# Fitting a nanobody to a ParE-like toxin domain

This site on a ParE-like toxin domain-containing protein mixes nonpolar side chains with acidic and basic ones, across helices and neighbouring strands. The chemical problem is to cover the greasy surface without stripping water from charged groups and leaving them unpaired.

Target sequence: MLELSTTATFDRLFRKLSKPIQRKAAAKTDLFRENPFHPSLHSEKLHPKHHEVWSFRVDRAYRIVFKFLGPNHVEFRYIGHHHSIYDYDLFR

Starting nanobody: EVQLVESGGGLVQPGGSLRLSCAASGFTFSDYAMSWVRQAPGKGLEWIGRISKDGSTKYNPSLESLVTISRDNSKNTLYLQMNSLRAEDTATYYCARSLTNTDTDSVLIGYWGQGTTVTVSS

Predicted complex (target, then binder):
């Protein structure tokens, strides 16, 4: 099972979401922990040439952006509407 | 399916004590920090405290002297002991699971139960 950690940015953004979205994120996070590439997550690399930064779908609108920190460790870096995931510096 | 089911609510007299329970299922209970939150009628959510995977606790400073959170990993059960109850403690009390499996002081809540209602009245 993956070990999951979060950044301060992720925490702040997650707390601002509605409870229904937070619950969807929790359900998808549980699935992600078992298999980060489960088909329903639609995991995709955001910038493959420069950094290993990925996203997966919470639902049609919301995404979690993550980075592998090791073979069994993932850091959630951002959560937000899919239109906004490119407005933040996700490579730091 | 993650389920959190609170029980033990009811009517209690001022000055009394009450112990709430939360039965957890659908996940590895011992891997997650757990929290209690409450909502008084017409008010926002108020965090009560959390208990980490290893049993360490952190409380809302305004409630610290009145509450104790404990867990029994062998029974997949979270507890809230409340003492010296006052009318202002009337609320729906919710059991909550953290979003992640990492034992941190950060409180990100991914799941809530349906709640159990506590009414403090003479």
């Amino acid at each position: 099972m993956l070990e999951l950690s979060t950044t301060a940015t992720f925490d702040r953004l997650f707390r601002k979401l509605s409870k229904p979205i937070q619950r969807k994120a929790a359900a998808k996070t549980d699935l992600f922990r078992e298999n980060p590439f489960h088909p329903s997550l639609h995991s995709e690399k955001l910038h493959p040439k420069h950094h290993e930064v990925w996203s997966f779908r919470v639902d049609r609108a919301y995404r979690i952006v993550f980075k592998f920190l090791g073979p069994n460790h993932v850091e959630f870096r951002y959560i937000g509407h899919h239109h906004s995931i490119y407005d933040y510096d996700l490579f730091r | 399916e993650v389920q959190l089911v609170e029980s033990g609510g009811g009517l209690v007299q001022p000055g009394g004590s009450l112990r709430l329970s939360c039965a957890a299922s659908g996940f590895t209970f011992s891997d997650y920090a757990m929290s209690w939150v409450r909502q008084a009628p017409g008010k926002g959510l108020e965090w009560i405290g959390r208990i980490s995977k290893d049993g360490s606790t952190k409380y809302n400073p305004s409630l610290e002297s009145l509450v104790t959170i404990s867990r029994d990993n062998s029974k997949n059960t979270l507890y809230l002991q409340m003492n010296s109850l006052r009318a202002e403690d009337t609320a729906t009390y919710y059991c909550a699971r953290s979003l992640t499996n990492t034992d941190t002081d950060s409180v990100l809540i991914g799941y809530w139960g349906q709640g159990t209602t506590v009414t403090v009245s003479s």

All structures and binding effects here, however plausible, are computed rather than measured. Numbering runs sequentially along each chain, not by an antibody scheme. Every change is made to the incumbent, the best binder so far.

## 1. G110->N

Following G110->N, how does binding compare with the incumbent's?

Prediction: The mutant binds worse and is discarded.

G110, in the binder's CDR3 loop, grazes target Q22, R23 and A26. The mutant cannot be placed reliably, perhaps because a side chain has little room against this helix.

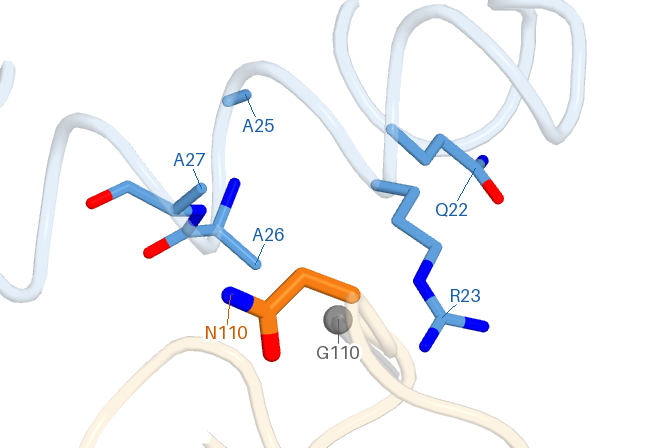
G110->N overlaid on the earlier pose near target Q22, R23 and A26, with the old residue gray, the new orange and the target's residues blue. These views use one predicted model apiece and draw its polar contacts as dashes; a bond that most other predictions lack is treated as absent in the text.

## 2. Y111->L

Does Y111->L bring about stronger binding?

Prediction: No, binding weakens, so Y111 stays.

In CDR3, Y111 rests against target R23 and A26 and hydrogen-bonds to D30 and the A27 backbone. Leucine gives no dependable pose, plausibly because it lacks both the broad ring and the hydroxyl.

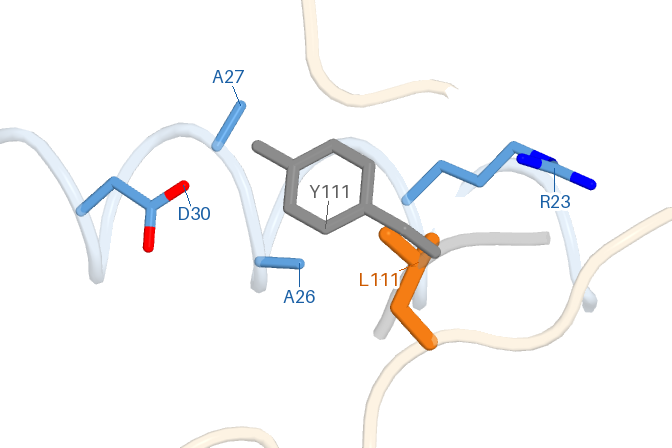
Y111->L beside target R23, A26, A27 and D30.

## 3. R97->F

Does the R97->F mutant gain or lose affinity, and why?

Prediction: It loses affinity, and the incumbent stands.

R97 in CDR3 forms a salt bridge with target D30. The mutant's placement is uncertain, but an uncharged ring cannot replace that pairing.

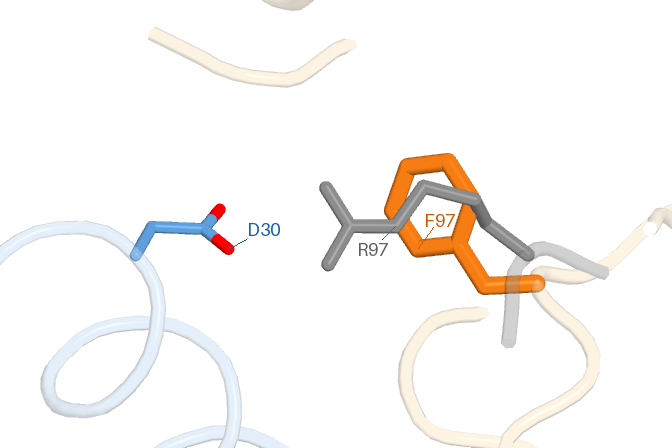
R97->F overlaid on the earlier pose near target D30.

## 4. L99->H

How does L99->H affect the binder?

Prediction: The mutant probably underperforms the incumbent and is dropped.

L99 in CDR3 nestles against target F10, F14 and A26. Histidine yields no trustworthy complex; burying its polar nitrogens in this nonpolar patch is likely costly.

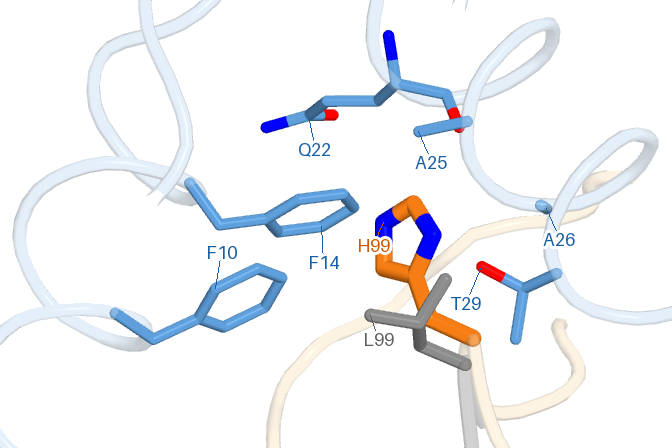
L99->H overlaid on the earlier pose near target F10, F14 and A26.

## 5. T102->Y and V107->G

Do T102->Y and V107->G together raise, lower or preserve binding?

Prediction: They roughly preserve it, and neither is adopted.

Both lie in CDR3. T102 hydrogen-bonds to the target's L4 backbone, whereas tyrosine leans on L4 and S5. Glycine gives up V107's faint contact with target R15, and binder S106 loses its hydrogen bond to target D11. The new packing may offset these losses.

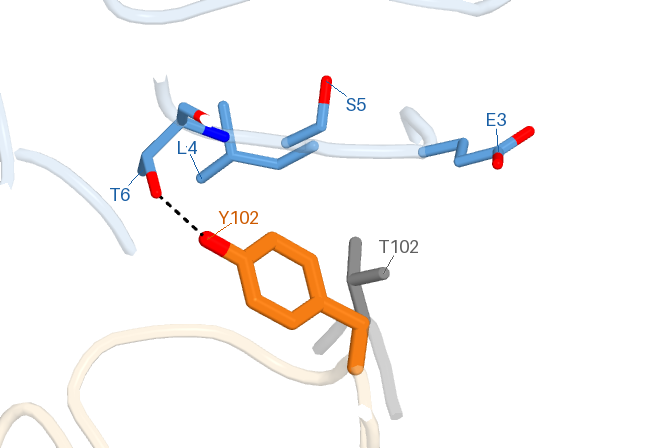
T102->Y beside target E3, L4, S5 and T6.

## 6. D31->E

Is binding worse or better with D31->E?

Prediction: Neither; it is about unchanged, and D31 stays.

D31 in CDR1 only brushes target R33, and the longer glutamate finds no lasting contact. Keeping the charge at this peripheral position apparently disturbs little.

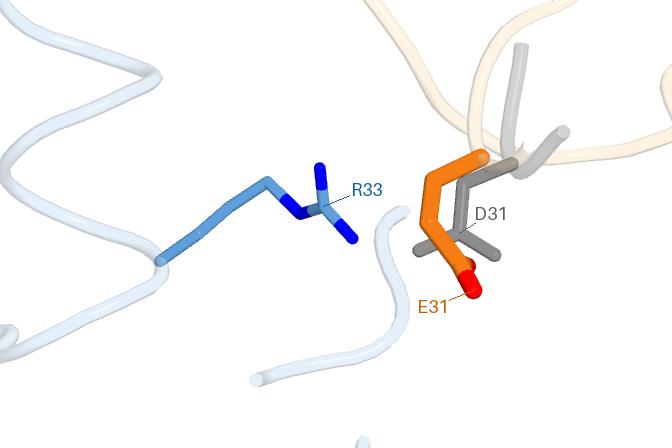
D31->E near target R33.

## 7. L99->Y

Following L99->Y, how does the mutant compare with the incumbent?

Prediction: It binds worse, so leucine is retained.

Leucine's fit against target F10, F14 and A26 gives way to an unresolved pose. Tyrosine, like histidine, brings a rigid ring bearing a polar group, suggesting that this patch prefers a compact aliphatic side chain.

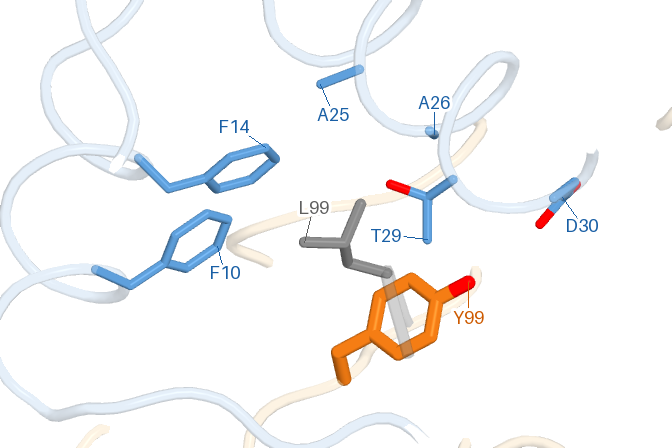
L99->Y overlaid on the earlier pose near target F10, F14 and A26.

## 8. R97->Y and I109->V

Do R97->Y and I109->V bring about stronger binding?

Prediction: No, binding weakens, and both are discarded.

Tyrosine removes the charge that pairs with target D30, while valine shortens a CDR3 residue that skims target F14 and Q22. No reliable pose emerges. The lost salt bridge is the likelier cause, given R97->F, but the changes are not separated.

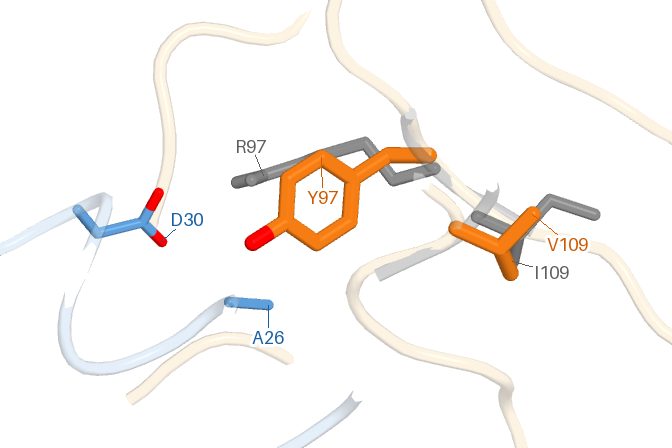
R97->Y and I109->V overlaid on the earlier pose, with target A26 and D30.

## 9. K53->R and I109->E

Does the mutant with K53->R and I109->E gain or lose affinity?

Prediction: It gains affinity and becomes the incumbent.

In CDR2, K53 has no persistent target contact, while arginine just reaches target E3. Binder E109 skims target F14 and Q22, as isoleucine does. Better charge complementarity is possible, but these faint contacts neither explain the gain nor single out a change.

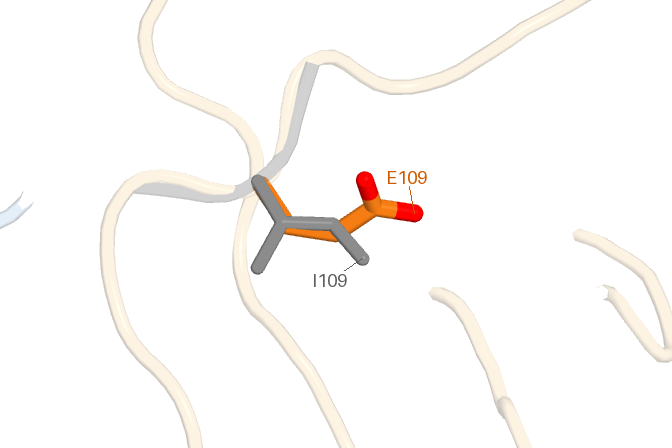
I109->E, with no target residue close enough to draw.

## 10. T102->N and G110->Q

How do T102->N and G110->Q affect the binder?

Prediction: The mutant probably falls far below the incumbent and is dropped.

Binder T102 touches target L4 and hydrogen-bonds to its backbone; binder G110 lies lightly against target F14, Q22, R23 and A26. The mutant has no convincing placement. Crowding at position 110 would agree with G110->N, although T102->N may contribute.

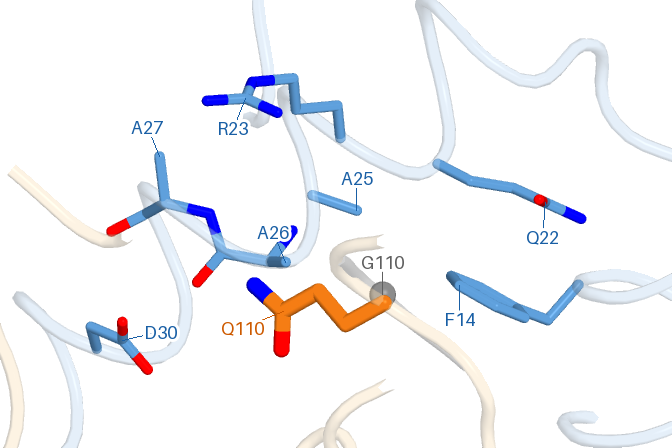
G110->Q overlaid on the earlier pose near target F14, Q22, R23 and A26.

## 11. R97->Q

Does R97->Q raise, lower or preserve binding?

Prediction: It lowers it sharply, so R97 stays.

Glutamine can hydrogen-bond but cannot form arginine's salt bridge with target D30, and the pose becomes uncertain. Since both aromatic and flexible neutral replacements fare worse, the positive charge probably matters.

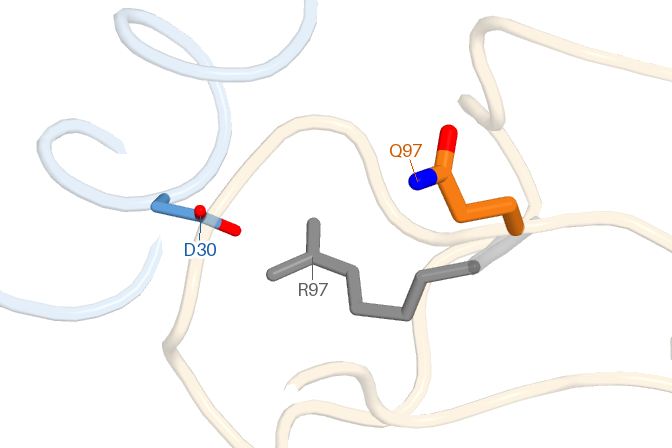
R97->Q beside target D30.

## 12. T100->L and T102->S

Is binding worse or better with T100->L and T102->S?

Prediction: Better, and both are carried forward.

In CDR3, T100 touches target L4, while leucine also reaches T6. Serine keeps only a faint contact with target L4, losing T102's hydrogen bond.

Elsewhere, binder N101 and the L99 backbone gain hydrogen bonds to target R33, and binder G110 bonds backbone to backbone with target R23. Binder D31 loses the incumbent's salt bridge to target R33, and N101 releases the target's L2 and L4 backbone. Broader nonpolar coverage may outweigh the losses, but neither change can be credited alone.

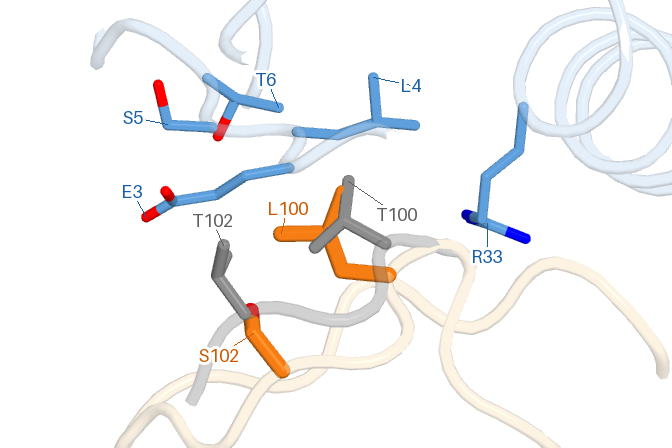
T100->L and T102->S beside target E3, L4, S5, T6 and R33.

## 13. E109->D and Y111->Q

Following E109->D and Y111->Q, how does binding compare with the incumbent's?

Prediction: It is far worse, and neither change is kept.

Binder E109 only brushes target F14 and Q22, whereas Y111 covers target R23, A26 and A27 and hydrogen-bonds to the A27 backbone. The mutant's position is unresolved. Losing the ring seems the larger disruption, though the shorter acid could also matter.

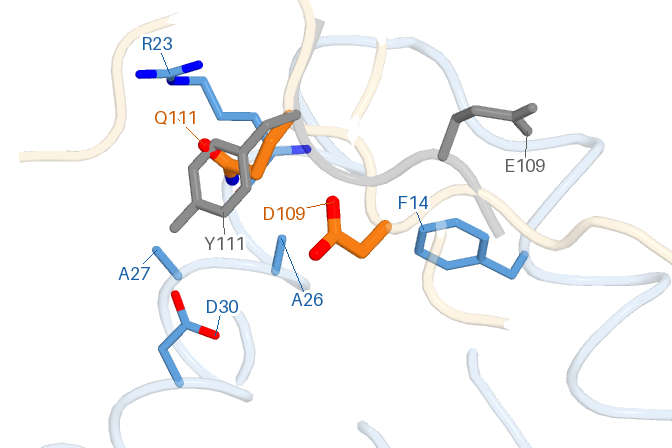
E109->D and Y111->Q overlaid on the earlier pose near target F14, R23, A26 and A27.

## 14. L100->V and Y111->L

Do L100->V and Y111->L bring about stronger binding?

Prediction: No, binding weakens, and the incumbent stands.

V100 keeps leucine's contacts with target L4 and T6 and adds F76. L111 retains only target A26, giving up tyrosine's contacts with R23 and A27.

Binder D31 and R53 gain salt bridges to target R33 and E3, respectively, and binder N101 bonds to the target's L2 backbone. Hydrogen bonds disappear between binder V2 and target R23, and from binder L99 and N101 to target R33. Given its earlier result alone, Y111->L is the likelier liability.

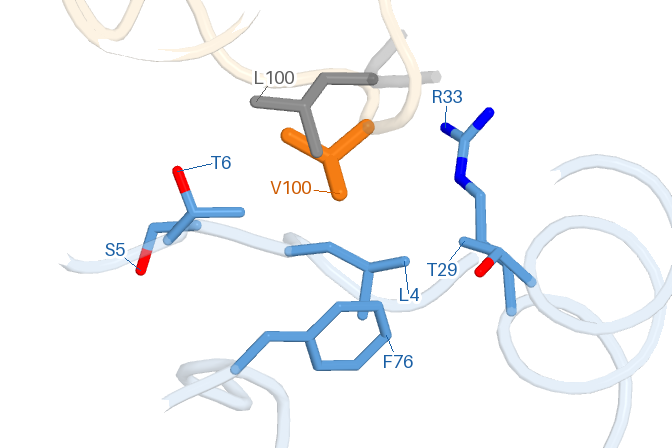
L100->V beside target L4, T6 and F76.

## 15. D54->G

Does the D54->G mutant gain or lose affinity?

Prediction: It gains affinity and replaces the incumbent.

Neither aspartate nor glycine at this CDR2 position holds a target contact, so contacts do not explain the result. Removing a charge or freeing the backbone beside binder R53 might help indirectly.

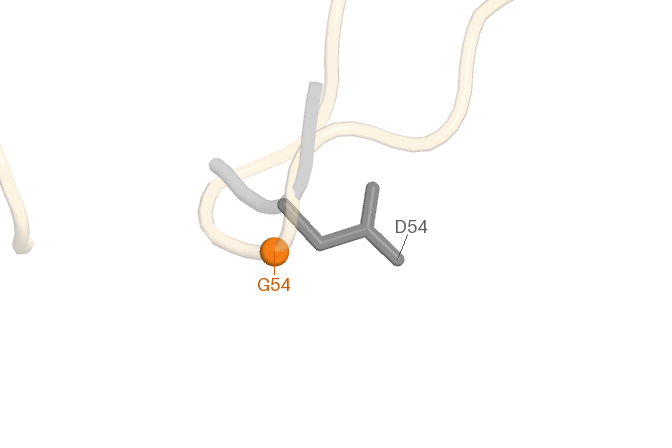
D54->G, with no target residue close enough to draw.

## 16. L100->V

How does L100->V alone affect the binder?

Prediction: The mutant probably outperforms the incumbent and is adopted.

In this incumbent, L100 rests only on target T6; valine meets L4, T6 and F76. Salt bridges form from binder D31 to target R33 and from binder R53 to target E3. Binder L99 exchanges target T29 for A25, while the backbone hydrogen bonds from binder V2 and L99 to target R23 and R33 are lost.

The shorter, branched side chain may sit more snugly against the strands. This also supports Y111->L as the liability in mutant 14, although that mutant lacks D54->G.

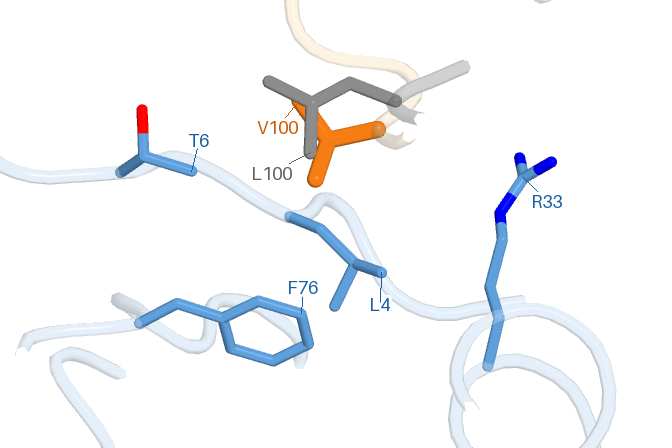
L100->V beside target L4, T6, R33 and F76.

## What this target wants

The best design carries K53->R, D54->G, T100->V, T102->S and I109->E. It is predicted to bind far better than the starting nanobody, with a confidently modelled interface.

Final sequence: EVQLVESGGGLVQPGGSLRLSCAASGFTFSDYAMSWVRQAPGKGLEWIGRISRGGSTKYNPSLESLVTISRDNSKNTLYLQMNSLRAEDTATYYCARSLVNSDTDSVLEGYWGQGTTVTVSS

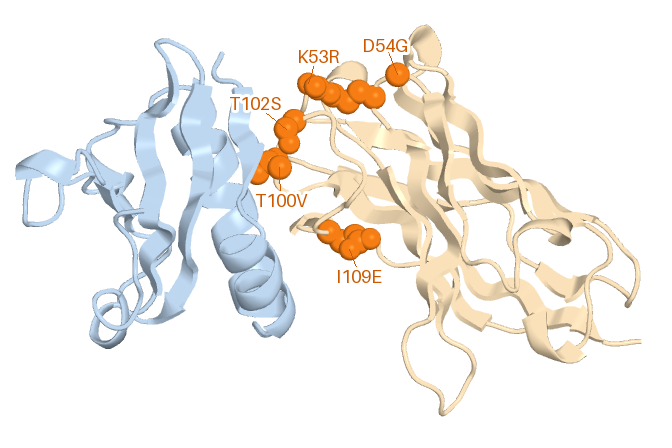
The final complex, with the target pale blue, the binder pale orange and side chains that differ from the start as orange spheres.

The predictions favor an interface carried by CDR3. It needs a positive R97 opposite target D30, an aliphatic L99 against target F10 and F14, and the ring and hydroxyl of Y111 along target R23, A26, A27 and D30. Compact, nonpolar V100 suits target L4, T6 and F76.

Binder N101 and S102 hydrogen-bond to the backbone of the target's strand, though position 102 appears to allow some variety. Binder D31 and Y32 engage target R33, and binder R53 pairs with target E3. Binder L108 covers target F10, D11, F14 and R15, and framework W112 meets target K19, but neither position is varied here.

The predictions also favor glycine at binder positions 54 and 110. They argue against neutralizing R97, putting a polar ring at 99, crowding the helix from 110 or replacing Y111 with a smaller, nonaromatic residue.